A tryptophan in a loop, the only one at the binding site, sits beside a sheet of hydrophobic side chains and arginines on this target, a DUF3000 family protein from Actinomycetota.

Target sequence: MGLDFFARAAESARAAVVPKDLNAHEIAAPTNLSPNAIAFMGDVTGGVGNFDRGTGRLVLLDDPDLPAGWDGRSRAILYAQAPLETDIGDEMLVVDVAWAWLLESLAAHGATYAHASGTVTKVVSTGFGEMSEQGRGSQLEIRASWSPLDDNFQAHVEAWAQFVCTLAGFPPLPDGVVPMVGR

Starting minibinder: EIVVTQDDDGDFVLVEAEPWNDDDDDNLYIALAEDKDGNPVILFVDVIFDDDGDILSYRIDVIPIN

Structure prediction before any mutation:
């Protein structure tokens, strides 16, 4: 007789290999959300050229009683936040791009899921008066959840970790896409 | 841990919260709840505490599960 579902899933999650730019660790899981939970937190430290900061949290829930709305026994809950470089171009598209990056990261890591939902919020601040020399600042916040379809929680942790790094300015380079280096 | 209730209009209100441990600036809480129509939702609750550990301000973001 093998391990039960959550024992396998939690062991899988703890085996995740995350990018070196993310200082990630397991944190105490919320006790009131489901019978079984495992949670992680990560902060993006330093970057090439400039310090970019981002943070993320992932909670993976398991309830063998199949809660309504989960369409299964598992639910993943994501929070991510990162400062956004000042960019005046396609600011409306940045929220759509961030959401697409989450879904692409799940797919790229083989994290199978259903019913992904959430919000991407862009917060813009502008200084006035004594603060006028601060200029404009902005950040993205992502709040999402989805239903993992199997016990491979490792894939979800790795997808989350890569997504936080991508949001903080360390995107993976897919085949056929090259970062544009200005002259 | 947090305690959240709903007012007469069905809006969520934070009643109690205790700082969870290590990162004072990042007190984000997650809860499962039902909206006033009985639909399952996830609550993201951001809390700012004062030096005495009392709630200074908070925000609740409600995300449907489906």
């Amino acid at each position: 007789m093998g391990l039960d579902f959550f024992a396998r899933a939690a062991e899988s999650a703890r085996a995740a290999v995350v990018p070196k730019d993310l200082n990630a660790h397991e944190i105490a899981a919320p006790t009131n959300l489901s019978p079984n939970a495992i949670a992680f937190m990560g902060d993006v430290t330093g970057g090439v050229g400039n310090f970019d900061r981002g943070t993320g949290r992932l909670v993976l829930l398991d309830d063998p009683d199949l809660p309504a709305g989960w369409d299964g026994r598992s639910r993943a809950i994501l929070y991510a936040q990162a400062p956004l470089e000042t960019d005046i171009g396609d600011e409306m598209l940045v929220v759509d791009v961030a959401w697409a990056w989450l879904l692409e990261s799940l797919a790229a890591h083989g994290a199978t899921y259903a019913h992904a939902s959430g919000t991407v919020t862009k917060v813009v601040s502008t200084g006035f008066g004594e603060m006028s020399e601060q200029g404009r600042g902005s950040q993205l916040e992502i709040r999402a959840s989805w239903s993992p379809l199997d016990d491979n929680f490792q894939a979800h942790v790795e997808a989350w970790a890569q997504f936080v790094c991508t949001l903080a300015g360390f995107p993976p380079l897919p085949d056929g896409v090259v970062p544009m280096v200005g002259r | 841990e947090i305690v959240v209730t709903q007012d007469d209009d069905g809006d969520f209100v934070l009643v109690e919260a205790e700082p969870w441990n290590d990162d004072d600036d990042d007190n984000l809480y997650i809860a499962l709840a039902e909206d006033k129509d009985g639909n399952p939702v996830i609550l993201f609750v951001d809390v700012i505490f004062d030096d005495d550990g009392d709630i200074l301000s908070y925000r609740i973001d409600v995300i449907p599960i489906n």

Every structure and binding outcome here is computed, not measured. Each step mutates the binder and compares the variant with the running best, initially the starting design.

## Step 1: L32I, I42M

Binder L32 and I42, on neighboring strands, pack against target L33 and I77 respectively. Do L32I and I42M impair binding?

Result: Yes, predicted binding is impaired, and both are dropped. The new side chains keep the same partners, so the contacts do not explain the loss.

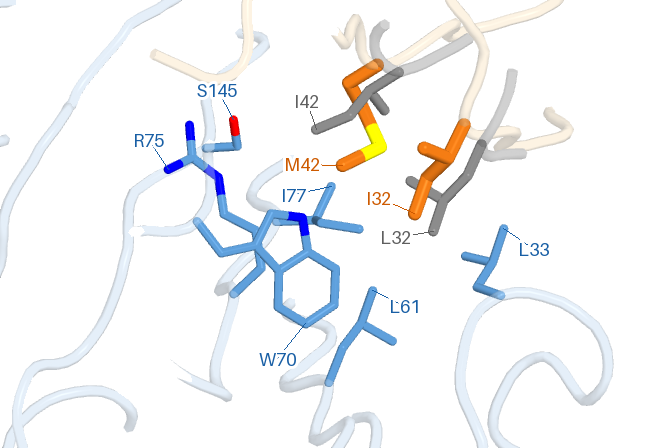
L32I and I42M near target L33 and I77, with old side chains gray, new ones orange and target residues blue. In every panel, a dashed line is a polar contact in that particular model; only those that persist from model to model count as bonds in the text.

## Step 2: W20E, D26K, L28W, F44E

Binder W20, D26 and L28 all touch target R57, D26 through a salt bridge. L28 also meets target Y79, while binder F44 packs on target I77 and R143. How do W20E, D26K, L28W and F44E rate?

Result: Harmful, most likely, and they are discarded. The variant cannot be placed reliably. Reversing a charge beside an arginine and removing an aromatic ring from the interface are both plausible causes.

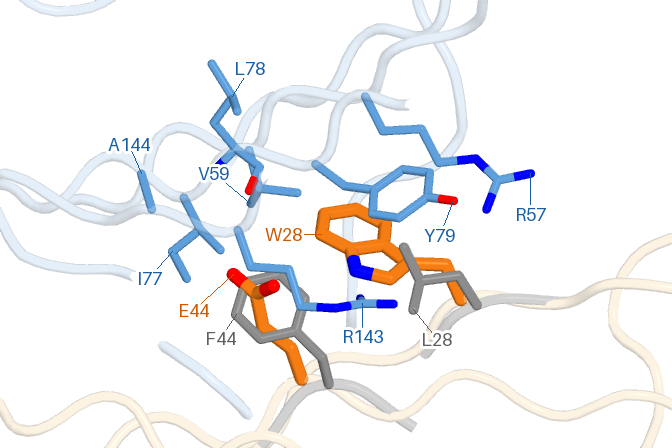
L28W and F44E with target R57, I77, Y79 and R143.

## Step 3: I42Y, I65V

Binder I42 rests on target I77, and I65, in the tail, on target G69, W70 and R75. Does the I42Y, I65V variant outperform the running best?

Result: No, it is predicted to underperform and is set aside. Y42 hydrogen-bonds to target W70 and reaches R75 and S145, but V65 keeps only a backbone hydrogen bond to target R75. Binder L32 and P64 also lose contacts, so the losses may outweigh the gains.

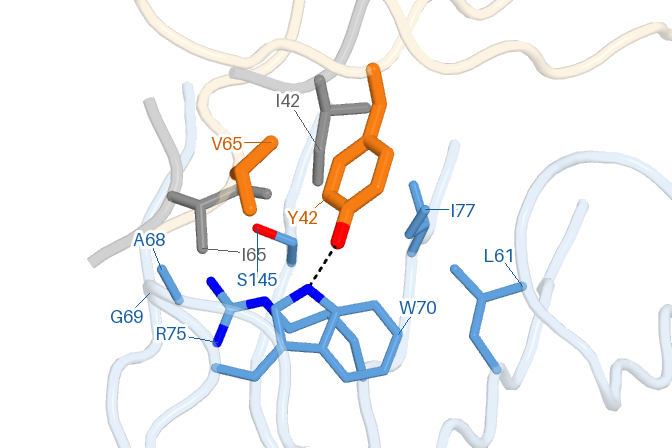
I42Y and I65V with target G69, W70, R75 and I77.

## Step 4: A31Q, L32F, D61S, N66D

Binder A31 grazes target L33, and L32 packs against it. Binder D61 forms a salt bridge with target R143, and N66 brushes target G69 and H115. Is the variant with A31Q, L32F, D61S and N66D a stronger binder?

Result: No, it is predicted to be equivalent and is not kept. F32 extends to target L61, W70 and I77, S61 hydrogen-bonds to target R143, and D66 rests on target H115. Losing the salt bridge and binder I65's contact with target W70 may offset this.

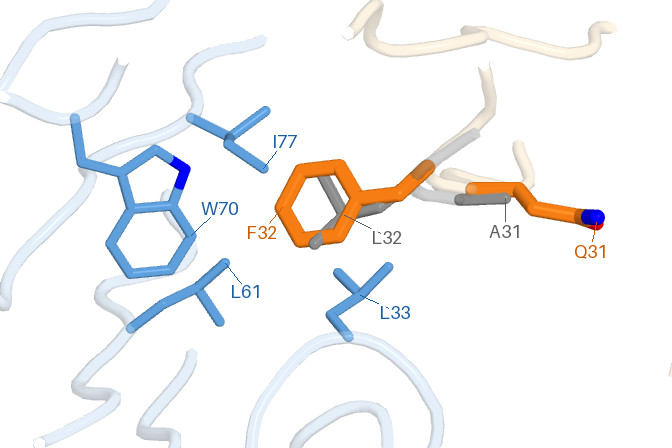
L32F and A31Q with target L33, L61, W70 and I77.

## Step 5: W20Y, F44Y

Binder W20 lies in a loop against target R57, and F44 on a strand against target I77 and R143. Do W20Y and F44Y leave binding intact?

Result: Yes, predicted binding is essentially untouched, and the running best stands. Y20 has no lasting contact. Y44 keeps its partners, adds target Y79 and hydrogen-bonds to the backbone of target L78, suggesting that either ring fits here.

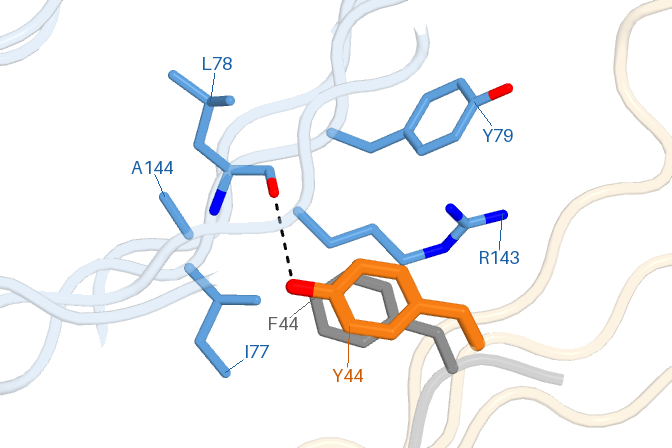
F44Y with target I77, L78, Y79 and R143.

## Step 6: L28D, N66T

Binder L28 packs on target R57 and Y79, with a backbone hydrogen bond to R57. Binder N66 only skims the target. If L28D and N66T were made, would binding suffer?

Result: No, it is expected to hold steady, and neither is adopted. D28 hardly reaches target R57, binder W20 loses that contact, and T66 settles on target G69. Packing by L28 seems dispensable here.

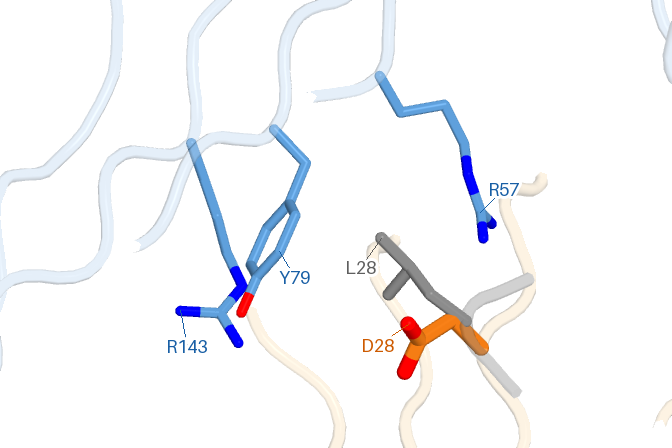
L28D with target R57, Y79 and R143.

## Step 7: F44K, D61E

Binder F44 and D61 both engage target R143, and F44 also covers target I77. Do F44K and D61E impair binding?

Result: Yes, predicted binding is severely impaired, and both are dropped. No trustworthy pose emerges. Glutamate preserves the charge at 61, so suspicion falls more on lysine, which replaces a hydrophobic ring with positive charge beside an arginine.

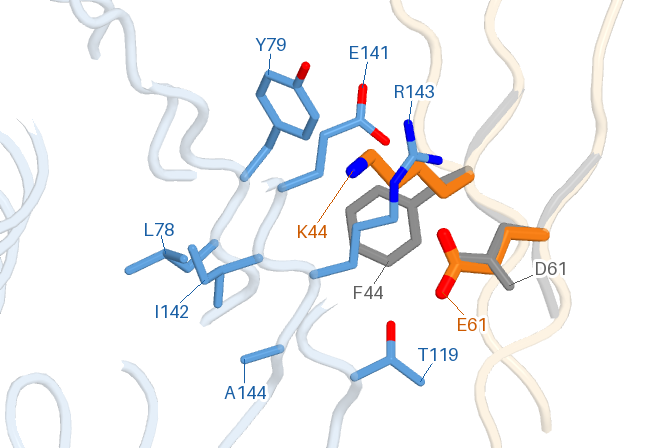
F44K and D61E, laid onto the earlier design's pose, with target Y79, T119 and R143.

## Step 8: I30L, F44V

Binder I30 and F44 share target I77 as a packing partner. How do I30L and F44V rate?

Result: Harmful, most likely, so neither stays. The model finds no dependable placement. Both mutations are hydrophobic, which suggests shape matters too: valine may be too short to span target I77 and R143.

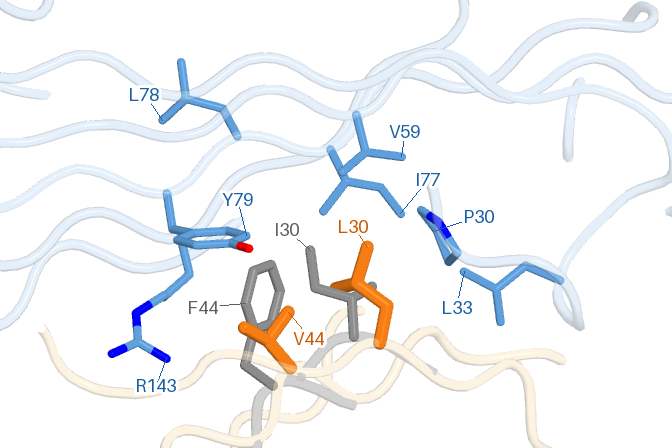
I30L and F44V with target L33, I77 and R143.

## Step 9: F44G, I63Y

Binder F44 packs on target I77 and R143, and I63, on the next strand, on target T119 and R143. Does the F44G, I63Y variant outperform the running best?

Result: No, it is predicted to underperform badly and is discarded. Its pose is uncertain. Glycine removes the side chain and may destabilize the strand, while tyrosine could crowd its neighbors.

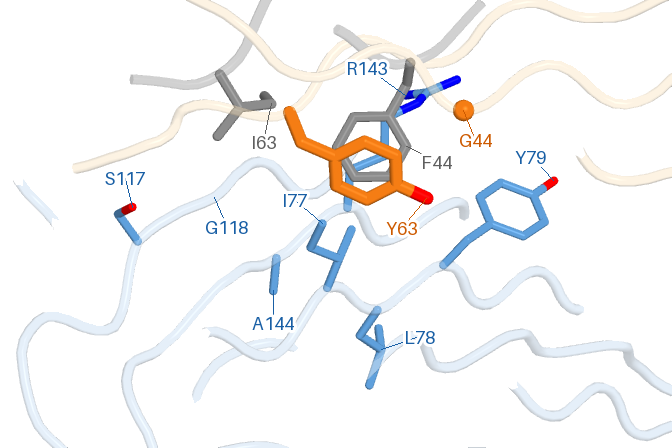
F44G and I63Y with target I77, S117 and R143.

## Step 10: D23N, L32Y, D46E, N66H

Binder D23 has no regular partner and N66 only faint ones. Binder L32 packs on target L33, and D46 forms a salt bridge with target R143. Is the variant with D23N, L32Y, D46E and N66H stronger?

Result: No, it is predicted to be weaker and is not kept. With no reliable pose, the cause is unclear, though a hydroxyl at 32 might suit the hydrophobic surroundings poorly.

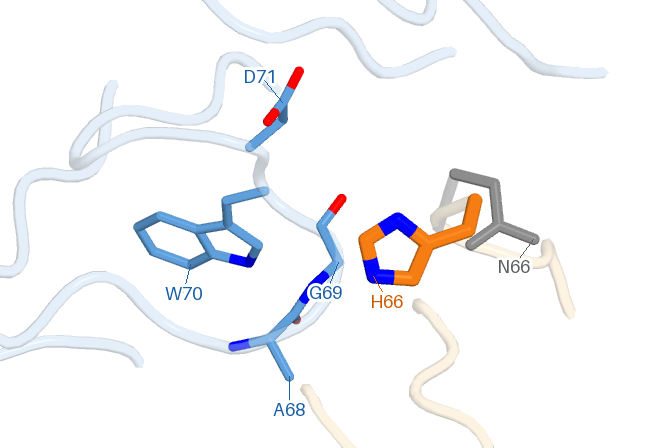
N66H, laid onto the earlier design's pose, with target G69, W70 and D71.

## Step 11: W20F, N21S

Binder W20 leans on target R57, while its loop neighbor N21 has no lasting contact. Do W20F and N21S leave binding intact?

Result: Yes, and predicted binding improves greatly, making this the running best. Neither new residue holds a steady contact, and binder L28 loses its backbone hydrogen bond to target R57. The contacts do not account for the gain.

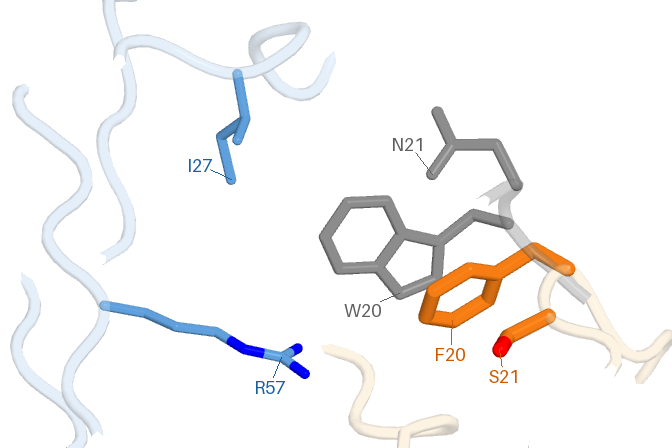
W20F and N21S with target I27 and R57.

## Step 12: E1N, E18T, D23E, I42V

Binder E1, E18 and D23 make no steady contacts, and I42 packs on target I77. If E1N, E18T, D23E and I42V were made, would binding suffer?

Result: No, predicted binding actually improves, and all four join the running best. T18 packs on target P30, T31 and L33 and hydrogen-bonds to T31, as does binder N1. E23 meets target M41, despite the like charge of D43 nearby, and V42 retains target I77. Binder E16 now bonds to target N32, and F20 engages target R57. The broader interface probably helps, though no single mutation can be credited.

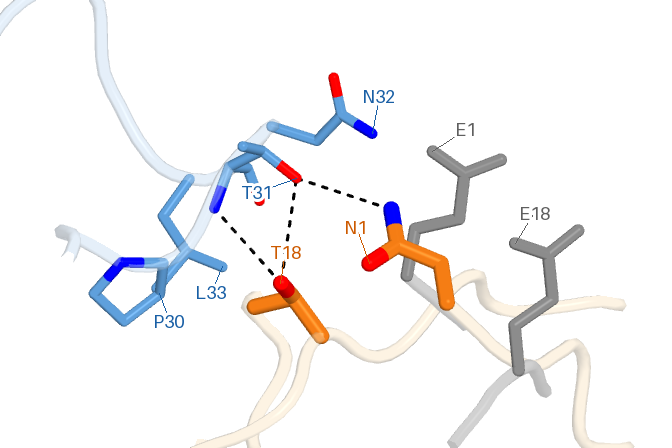
E18T and E1N, with the old binder laid onto the new pose, beside target P30, T31, N32 and L33.

## Step 13: V13E, D61T

Binder V13, on a strand, has no regular target partner, while D61 pairs with target R143. Do V13E and D61T impair binding?

Result: Yes, predicted binding is impaired, and both are dropped. E13 makes no steady contact, and T61 packs on target R143 without a salt bridge. Although salt bridges form elsewhere, binder T18 loses target P30 and L33, and binder E16 loses target N32. That loosening may be the cost.

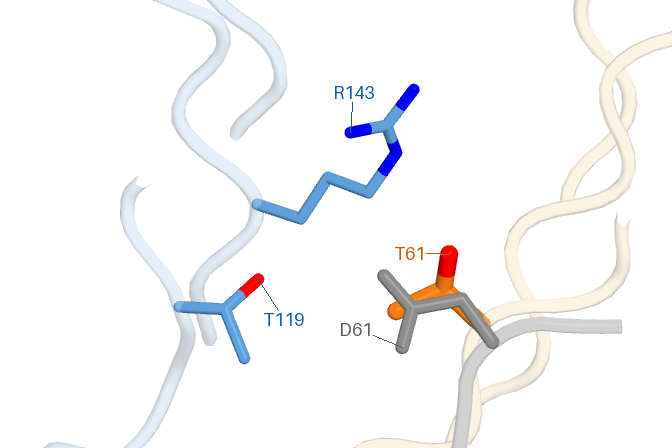
D61T with target T119 and R143.

## Step 14: D22E, L32F, F44Q, R59H

Binder D22 hydrogen-bonds to target H25 and touches I27. Binder L32 meets target L33, F44 covers target I77, L78 and R143, and R59 sits near that like-charged arginine. How do D22E, L32F, F44Q and R59H rate?

Result: Very harmful, most likely, and none is kept. No convincing pose is found. L32F was tolerated in step 4, whereas every variant lacking a ring at 44 has fared poorly, making F44Q the leading suspect.

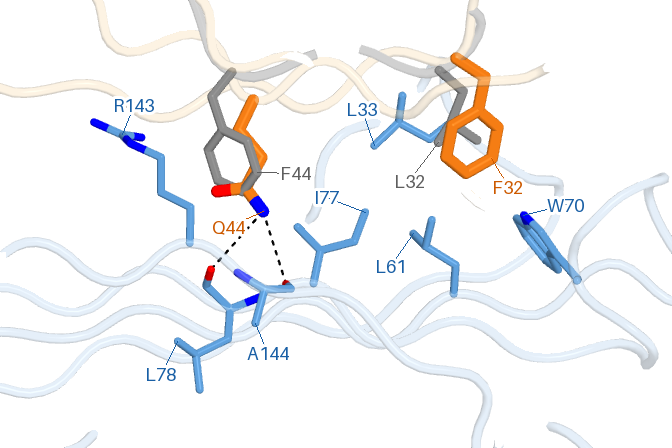
F44Q and L32F with target L33, W70, I77 and R143.

## Step 15: F20Y, S21M, V42I, D46N

Binder F20 now nestles among target R57, L58, V59, I77 and Y79, and S21 grazes the surface. Binder V42 touches target I77, and D46 pairs with target R143. Does the variant with F20Y, S21M, V42I and D46N outperform the running best?

Result: No, it is predicted to underperform and is set aside. Y20 scarcely touches target R57, M21 has no partner, and I42 keeps target I77. N46 trades its salt bridge for a hydrogen bond, and binder E16 and T18 lose contacts as in step 13. Tyrosine's hydroxyl may fit poorly where phenylalanine sat.

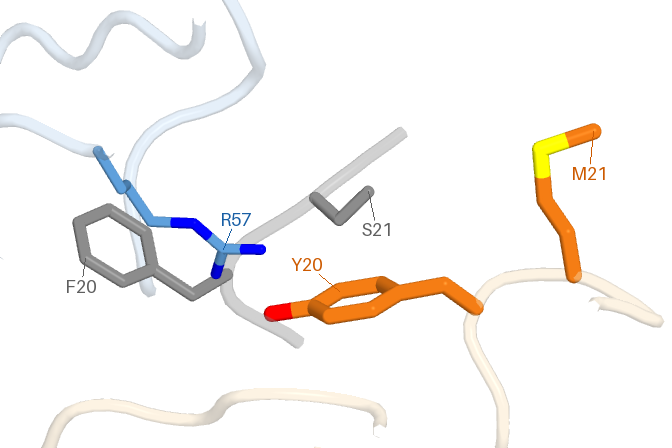
F20Y and S21M, with the old binder laid onto the new pose, beside target R57.

## Step 16: E34K, D61T

Binder E34, on a strand, has no lasting contact, and D61 pairs with target R143. Is the E34K, D61T variant stronger?

Result: No, it is predicted to be equivalent, and the running best stands. K34 finds no partner, and T61 packs on target R143. Binder N1 and E16 lose their hydrogen bonds, which therefore seem optional.

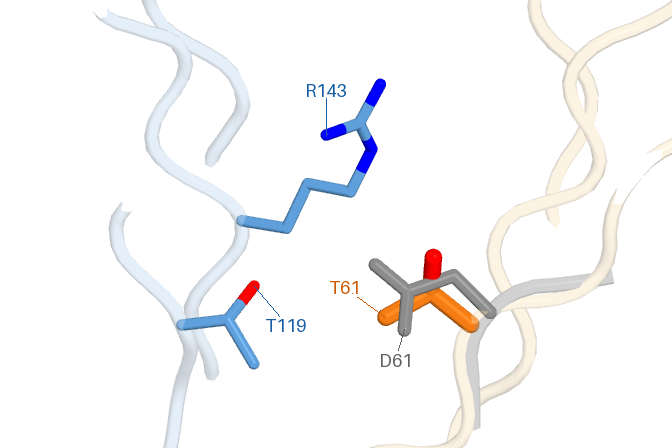
D61T beside target T119 and R143.

## Step 17: F12T, D61T

Binder F12, also on a strand, makes no steady contact, while D61 has its salt bridge to target R143. Do F12T and D61T leave binding intact?

Result: Yes, predicted binding is essentially untouched, and neither is adopted. T12 stays unengaged, and the contacts change as in step 16. D61T thus seems tolerable, pointing to V13E as the likelier problem in step 13.

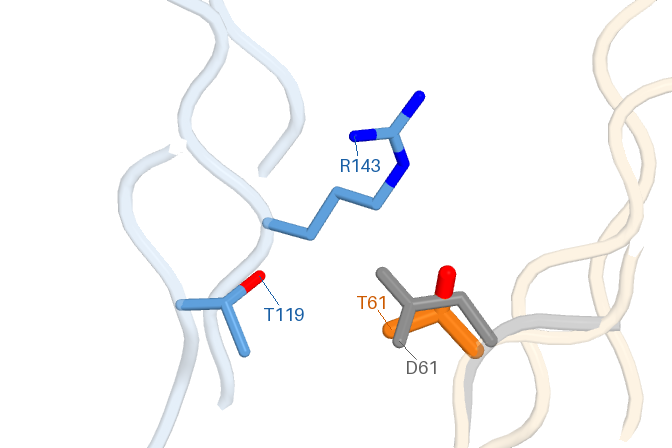
D61T next to target T119 and R143.

## What this target wants

The best design comes from step 12 and carries E1N, E18T, W20F, N21S, D23E and I42V. Its interface is modelled confidently, and its predicted binding is far better than the starting design's.

Final sequence: NIVVTQDDDGDFVLVEATPFSDEDDDNLYIALAEDKDGNPVVLFVDVIFDDDGDILSYRIDVIPIN

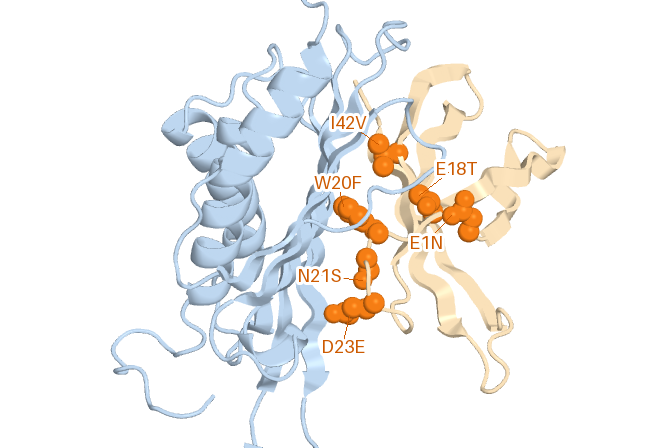
The final complex, with the target pale blue, the binder pale orange and side chains that differ from the start as orange spheres.

The predictions favor hydrophobic packing around target I77, supplied by binder F20, I30, V42 and F44. The clearest preference is for an aromatic ring at 44, either phenylalanine or tyrosine. Variants with charged, small or amide residues there all fare worse, though each carries other mutations.

They also favor phenylalanine with serine at binder 20 and 21, and T18 packed against the target's P30 to L33 loop. Binder I63 and I65 extend the interface to target T119 and W70.

Binder D26, D46 and D61 complement target R57 and R143, although the charge at 61 appears replaceable. Avoid positive charge at 26 or 44, and be wary of mutations that loosen T18's packing.